Target, transcription-repair coupling factor from Verrucomicrobiota (the sequence may be one domain of it): MLVHTVYFYLKPEISESEKAQFVKQVKTLEKIETVRSFYVGTPAATPDRPVIRKDYSVALTVVLDDLEGHDIYQVHQIHKDFIANNNHLWAEVVIYDAN
Starting binder, a nanobody (VHH) of 121 residues: DVQLQESGGGSVQAGGSLTLSCTASGLEDFLDIFGWYRQAPGKERELIATIIDEDNITYKDSVQGRFIITRDNTGDNTKSTVTLQMNRLKPEDTAVYYCNTKPWFRATETWGQGTRVTVSS

This is the structural model for those sequences.
Amino acid sequence: MLVHTVYFYLKPEISESEKAQFVKQVKTLEKIETVRSFYVGTPAATPDRPVIRKDYSVALTVVLDDLEGHDIYQVHQIHKDFIANNNHLWAEVVIYDAN
Amino acid sequence: DVQLQESGGGSVQAGGSLTLSCTASGLEDFLDIFGWYRQAPGKERELIATIIDEDNITYKDSVQGRFIITRDNTGDNTKSTVTLQMNRLKPEDTAVYYCNTKPWFRATETWGQGTRVTVSS
């Protein structure tokens, strides 16, 4: 099992309505056939603590079966289209992969 | 560091063809996005074509059907050659042509130096 965790940092000029539309675009990634589990959200209202990072805009967690499933996900046309259509919105994307 | 080098510019009569080349090194990912831009005298720089790979290509309407963008990643994933085949050139295609790239995961862009294309009537 591979856990693919992604944090999107949107550009500061992106409005809340544009952010909501972006979240809908992120949800389209769930349709990729190698996705086992899929969650998307924004920073939770947990208490502020120095160890808690809330500076990202959108968080995505994708559970895949293995490295082969991850490779299929990465080159899938849905994933490429997502990047092409939305990369202008983010300042940075940070990825943590674990298995 | 990402580095880009354009080549292939020059002068040609209207109706002719030119091929521009952009060699890239130091790329951070295989999904890096490439673009060709142009800037005519007295005008703003405009995006004319983009490519991630053969399945994700866009063209500005004014060059659709005349220009062909391709990308070749022969070698390792840190290097690429992006080509712009320009056919049926018109005097209004006269401009300095720029290659650019960005990693898909951040906003930082790298630009080439530009290569001049002159189309005479």

The transcription-repair coupling factor links stalled transcription to DNA repair. The site of interest on it had two faces. One was helical, running from Gln74 to Asn87, and mixed charged residues (Lys80, Asp81) with greasy ones (Ile83, Ala84). The other was a strand from Ala91 to Ile95, flanked by the loop residues Trp90 and Lys11. Binder residues are numbered sequentially along the chain shown, not by an antibody scheme. Structures and binding outcomes alike were computed, and nothing here was measured in the laboratory. The starting design had no reliably predicted placement on the target, so it served as the first reference without any contacts to interpret.

## Trial 1: Asn56Arg and Lys102Asn

This trial placed Asn56Arg in CDR2 and Lys102Asn in CDR3 of the binder: likely a poorer binder than the reference. The starting design therefore remained the reference. One substitution added a positive charge and the other removed one, so the net charge was unchanged while its location moved between loops. Neither the old residues nor the new ones had a dependable modelled position against the target, so the contacts could not explain the result, and the two effects could not be separated.

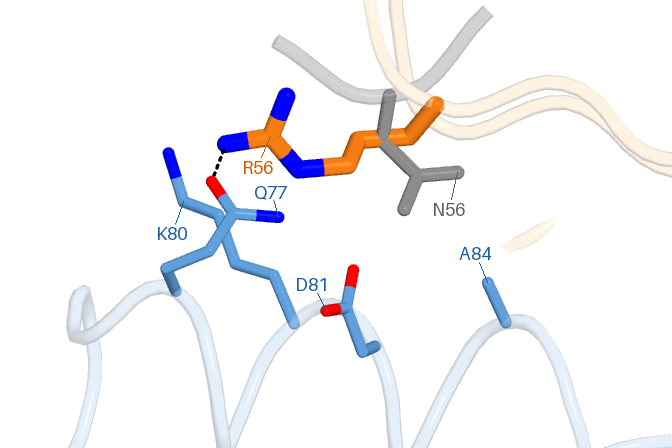
Close-up of Asn56Arg, old side chain gray and new one orange, with the target's Gln77, Lys80, Asp81 and Ala84 in blue. Each close-up shows one of several predicted models, with close polar atoms joined by dashes; the text goes by what most predictions agree on, which may be fewer bonds.

## Trial 2: Phe105Val

Mutant Phe105Val, a single CDR3 substitution; target binding was predicted to be preserved, at about the level of the reference. The starting design stayed in place. Valine is smaller than phenylalanine and lacks its aromatic ring, but both are nonpolar. With no trustworthy placement before or after, the trial said little about what position 105 did at the interface.

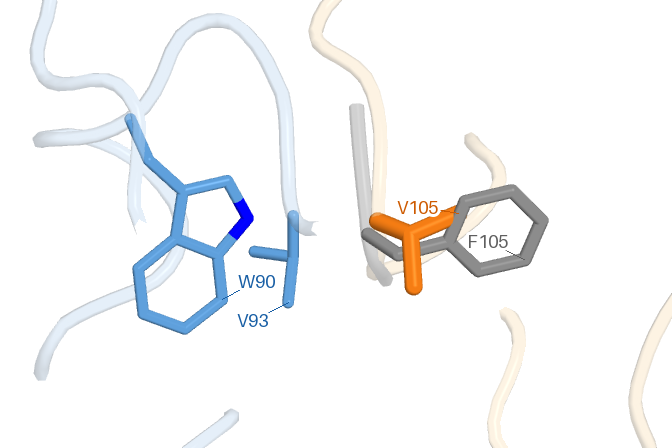
Close-up of Phe105Val, with the target's Trp90 and Val93.

## Trial 3: Ile52Leu

Adding Ile52Leu to CDR2 of the binder should make binding much tighter, according to the prediction, and the variant became the new reference. Ile52 had no reliable modelled contacts. Leu52 lay against the target's Lys80, Ile83 and Ala84, on the helical face. The two side chains have the same number of carbons and differ only in where they branch, so the gain probably reflected shape rather than added greasiness. Because this was the only substitution, the predicted gain belonged to it.

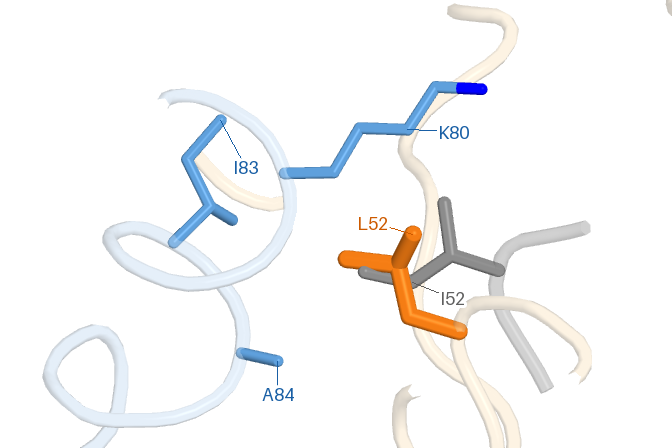
Close-up of Ile52Leu, with the target's Lys80, Ile83 and Ala84.

## Trial 4: Leu52Gln and Phe105Gly

The variant with Leu52Gln in CDR2 and Phe105Gly in CDR3 was predicted to show far weaker binding than the reference, which was kept. In the reference, Leu52 rested on the target's Lys80, Ile83 and Ala84, and the backbone of Phe105 was hydrogen-bonded to the backbone of the target's Val93. Neither contact could be placed with confidence in the variant. A polar glutamine was probably a poor substitute for leucine beside Ile83 and Ala84, but Phe105Gly was made at the same time and may have contributed.

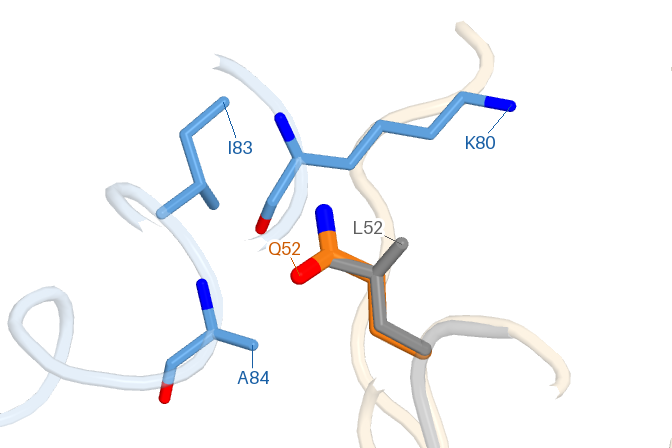
Close-up of Leu52Gln, the variant laid onto the earlier design's pose, with the target's Lys80, Ile83 and Ala84.

## Trial 5: Asp55Arg and Phe105Tyr

Where Asp55Arg in CDR2 and Phe105Tyr in CDR3 were made, this binder's affinity was predicted to climb, and the pair was carried forward into a new reference. Asp55 had touched the target's Gln77. Arg55 kept that contact and formed a salt bridge with Asp81, a natural partner for a positive charge. Residue 105 kept its backbone hydrogen bond to Val93, and the tyrosine side chain also lay against that valine. Both changes added contacts, so the gain could not be assigned to either alone.

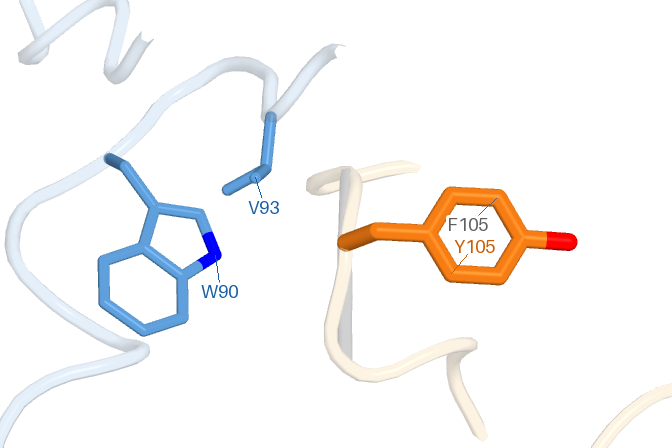
Close-up of Phe105Tyr, with the target's Trp90 and Val93.

## Trial 6: Phe30Gly and Ala107Met

This trial combined Phe30Gly in CDR1 with Ala107Met in CDR3 of the binder: likely a better binder than the reference. Both substitutions were carried forward. Phe30 had sat against the target's Gln74 and Val75, and Gly30 made no lasting contact. At 107, alanine had offered a backbone hydrogen bond to Ala91, whereas methionine was listed with side-chain contacts to Lys11 and Ala91 instead. The longer, nonpolar methionine may have more than repaid the loss at position 30, though the pair was never split.

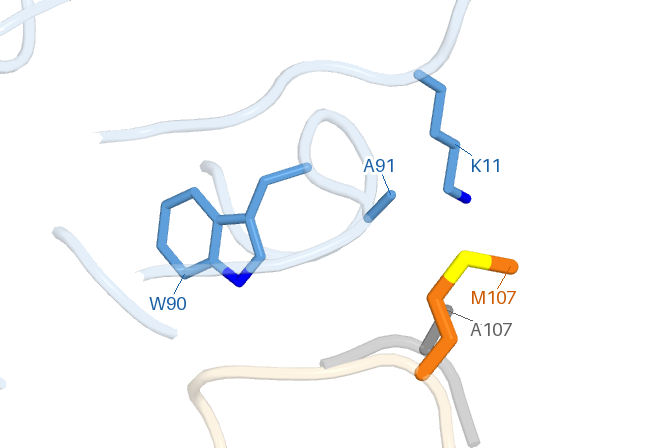
Close-up of Ala107Met, with the target's Lys11, Trp90 and Ala91.

## Trial 7: Lys102Gln and Tyr105Phe

Mutant Lys102Gln and Tyr105Phe, both in CDR3; target binding was predicted to be greatly diminished, and the reference stood. Lys102 had been hydrogen-bonded to the target's Asn87, while Gln102 only grazed it. Phe105 retained the backbone hydrogen bond to Val93 but lost the side-chain contact that Tyr105 had made there. The shorter, uncharged glutamine may have reached Asn87 less well. With both positions weakened together, their shares of the loss remained unknown.

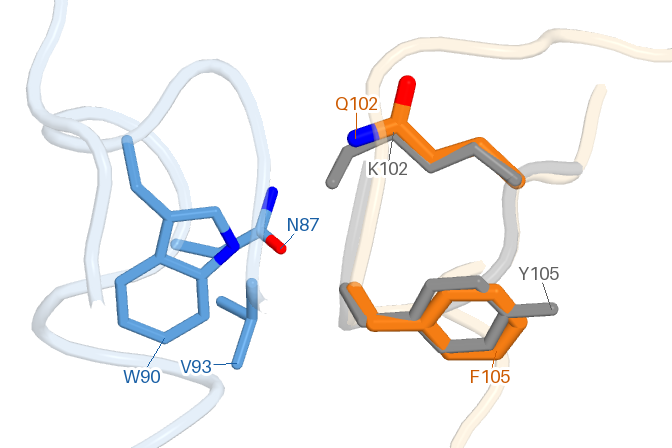
Close-up of Tyr105Phe and Lys102Gln, with the target's Asn87, Trp90 and Val93.

## Trial 8: Leu31Gln

Adding Leu31Gln to CDR1 of the binder was predicted to make binding much weaker, so the reference was unchanged. Leu31 had nestled against the target's Lys80 and Ile83. Gln31 gave up both contacts, and its side chain formed a hydrogen bond to the backbone of Gln74 instead. The likely lesson was that one new polar contact did not make up for a lost nonpolar one beside Ile83. As a single substitution, this trial was clear evidence about position 31.

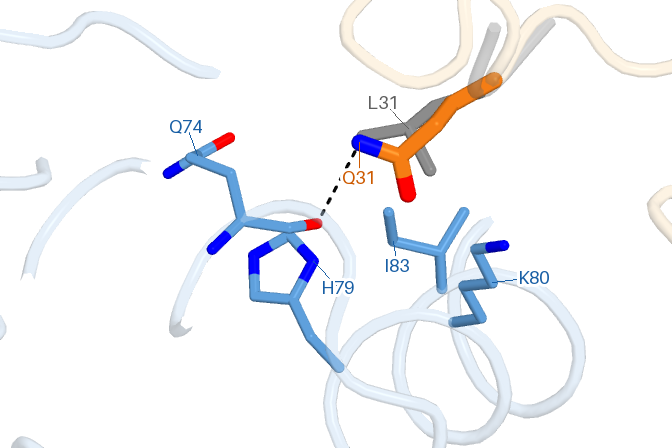
Close-up of Leu31Gln, with the target's Gln74, His79, Lys80 and Ile83.

## Trial 9: Asn56Trp

The Asn56Trp variant, altered in CDR2, was predicted to show far weaker binding than the reference, which was retained. Asn56 had a hydrogen bond to the target's Asp81 and a contact with Ala84. Trp56 kept both and reached Asn85 as well. Nearby, however, Leu52 lost its contact with Ile83, and Asp53 exchanged its hydrogen bond to Gln77 for a salt bridge with Lys80. The bulky tryptophan may have disturbed its neighbors, but a count of its own contacts would not have foretold so large a loss.

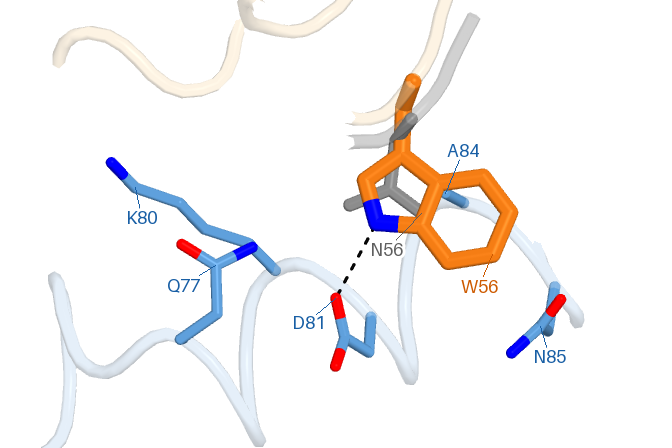
Close-up of Asn56Trp, with the target's Gln77, Lys80, Asp81, Ala84 and Asn85.

## Trial 10: Asp53Ser and Arg106Ile

Where Asp53Ser in CDR2 and Arg106Ile in CDR3 were made, this binder's affinity was predicted to slip badly, and neither was carried forward. Ser53 preserved the hydrogen bond to the target's Gln77, and Asn56 gained one to the same residue. Arg106 had made only light contact with Trp90, Ala91 and Glu92; Ile106 kept a faint touch on Ala91 alone. Both substitutions removed a charge, which may have mattered, but the listed contacts did not account for the size of the drop.

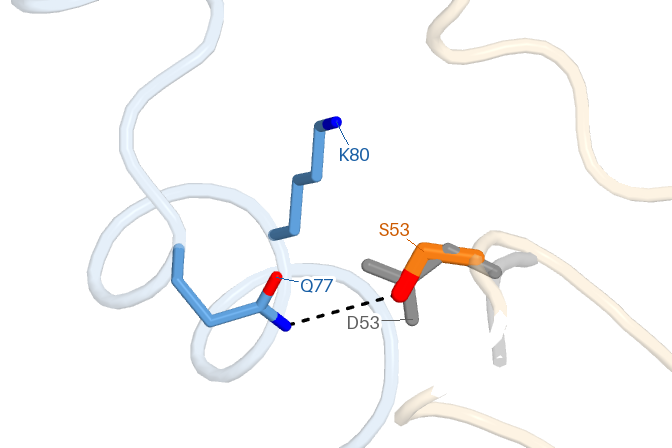
Close-up of Asp53Ser, with the target's Gln77 and Lys80.

## Trial 11: Asn56Trp and Lys102Leu

This trial joined Asn56Trp in CDR2 to Lys102Leu in CDR3 of the binder: likely a far poorer binder than the reference, which held its place. The reference had Asn56 bonded to the target's Asp81 and touching Ala84, with Lys102 hydrogen-bonded to Asn87. None of these could be placed reliably in the variant. Asn56Trp had already been predicted to be very harmful alone. Leucine cannot form a side-chain hydrogen bond to Asn87, so Lys102Leu may have added to the damage, but this trial did not test it separately.

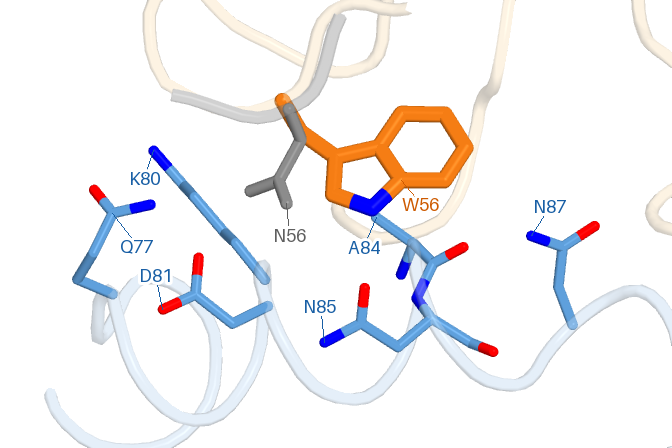
Close-up of Asn56Trp, the variant laid onto the earlier design's pose, with the target's Gln77, Lys80, Asp81, Ala84, Asn85 and Asn87.

## Trial 12: Leu52Val and Asp53His

Mutant Leu52Val and Asp53His, neighbors in CDR2; target binding was predicted to be greatly diminished, and the reference remained. Val52 kept only Ala84 of the three target residues Leu52 had touched, losing Lys80 and Ile83. His53 lay against Lys80 in place of the hydrogen bond from Asp53 to Gln77. Elsewhere, Leu31 lost Ile83 and Arg55 lost its salt bridge with Asp81. Valine's shorter side chain probably filled the site less well, though the histidine may share responsibility.

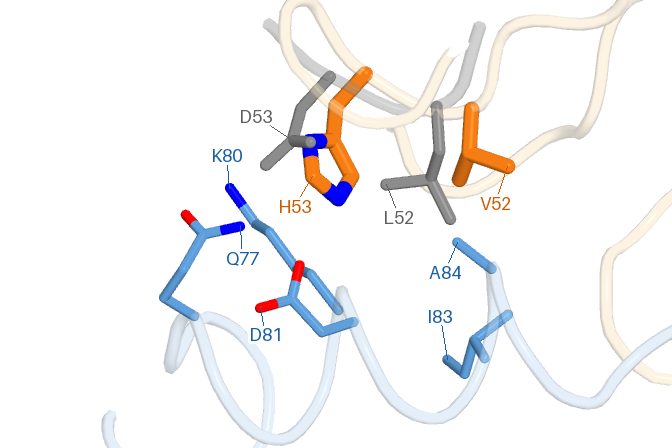
Close-up of Leu52Val and Asp53His, with the target's Gln77, Lys80, Asp81, Ile83 and Ala84.

## Trial 13: Lys102Asp and Tyr105Val

Adding Lys102Asp and Tyr105Val to CDR3 of the binder was predicted to make binding much weaker, and the reference was kept. Lys102 had been hydrogen-bonded to the target's Asn87, and Tyr105 had met Val93 through both backbone and side chain. No contact at either position could be modelled with confidence afterward. One substitution reversed a charge and the other removed an aromatic ring. Either might have been responsible, and the pair did not show which.

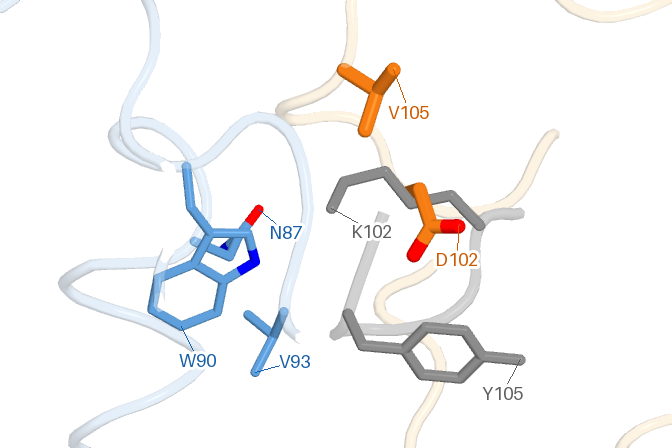
Close-up of Tyr105Val and Lys102Asp, the variant laid onto the earlier design's pose, with the target's Asn87, Trp90 and Val93.

## Trial 14: Leu31Ile and Met107Pro

The variant with Leu31Ile in CDR1 and Met107Pro in CDR3 was predicted to show weaker binding than the reference, which stayed in force. Ile31 still touched the target's Lys80 but no longer Ile83. Pro107 only brushed Ala91 and lost Lys11, both of which Met107 had covered. Isoleucine is as nonpolar as leucine, so shape was the likelier issue at position 31. The loss at 107 could equally have driven the result.

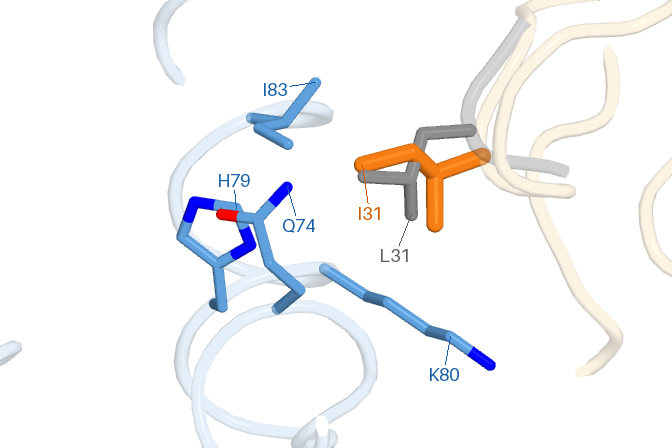
Close-up of Leu31Ile, with the target's Gln74, His79, Lys80 and Ile83.

## Trial 15: Leu52Tyr

Where Leu52Tyr was made in CDR2, this binder's affinity was predicted to slip badly, and the substitution was not carried forward. Tyr52 touched the same three target residues as Leu52: Lys80, Ile83 and Ala84. The recorded loss was next door, where Leu31 gave up its contacts with Lys80 and Ile83. The larger aromatic side chain may have crowded Leu31 out of a surface the two leucines had shared.

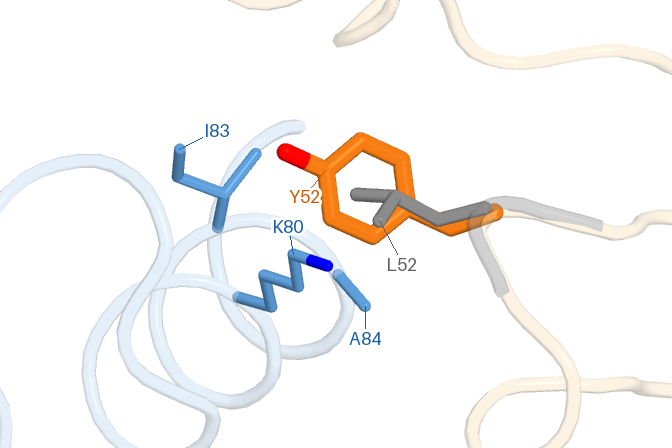
Close-up of Leu52Tyr, with the target's Lys80, Ile83 and Ala84.

## Trial 16: Asp53Pro and Asn56Asp

This trial paired Asp53Pro with Asn56Asp, both in CDR2 of the binder: likely a far poorer binder than the reference, which was unchanged. The hydrogen bond from Asp53 to the target's Gln77 and the contacts of Asn56 with Asp81 and Ala84 were no longer reliably modelled. Proline's side chain cannot form hydrogen bonds, and a negative aspartate at 56 would probably be repelled by Asp81. The pair left their separate contributions open.

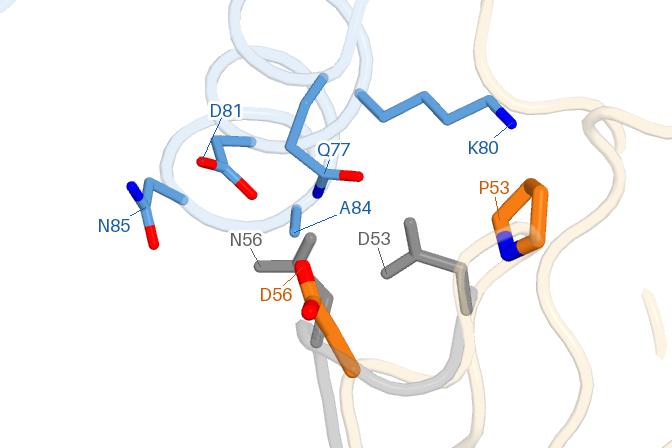
Close-up of Asn56Asp and Asp53Pro, with the target's Gln77, Lys80, Asp81, Ala84 and Asn85.

## The final design

The best design overall was the reference set in trial 6. It carried Phe30Gly, Ile52Leu, Asp55Arg, Phe105Tyr and Ala107Met, and was predicted to bind far better than the starting design, with a confidently modelled interface.

Final binder: DVQLQESGGGSVQAGGSLTLSCTASGLEDGLDIFGWYRQAPGKERELIATILDERNITYKDSVQGRFIITRDNTGDNTKSTVTLQMNRLKPEDTAVYYCNTKPWYRMTETWGQGTRVTVSS

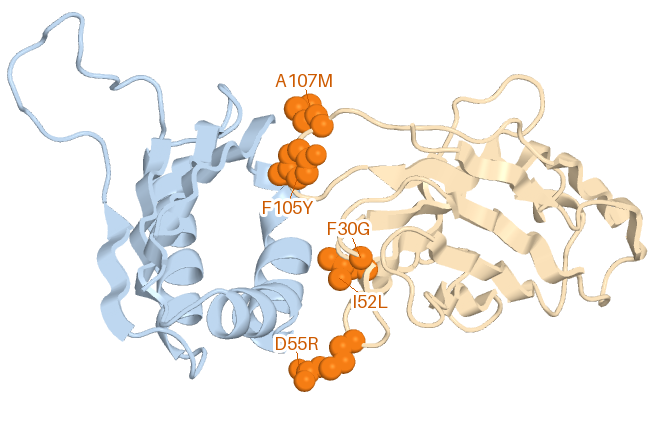
The whole final complex, target pale blue and binder pale orange, with the side chains that differ from the start as orange spheres.

## What this target wants from a binder

On the helical face, the predictions favor leucine at binder positions 31 and 52, sharing the target's Lys80 and Ile83. At 52, isoleucine, tyrosine, glutamine and valine all ranked below leucine, the last two in paired trials. At 31, glutamine did badly alone; isoleucine lost ground only alongside another change.

Around these leucines, polar and charged side chains seem to suit the target's Gln77 and Asp81. Arg55 is a sensible match for Asp81, though it arrived with Phe105Tyr. Asn56 is best left small and neutral: tryptophan was unfavorable alone, and arginine and aspartate in pairs. Asp53 also looks worth keeping, but all its replacements were tested with partners.

On the strand face, Tyr105 and Met107 offer nonpolar contact to Val93 and to Ala91 and Lys11, while Lys102 reaches Asn87. Evidence for all three comes mainly from combined substitutions. Trp104, never varied, spans Ile83, Trp90, Val93 and Ile95 and forms a backbone hydrogen bond to Trp90, and Ile33, also untested, touches Asn87.

The predictions therefore favor fitted, nonpolar side chains at the center, with charge and hydrogen bonding matched around them. They warn against polar replacements for the leucines, and against bulk that gains contacts of its own while costing its neighbors theirs.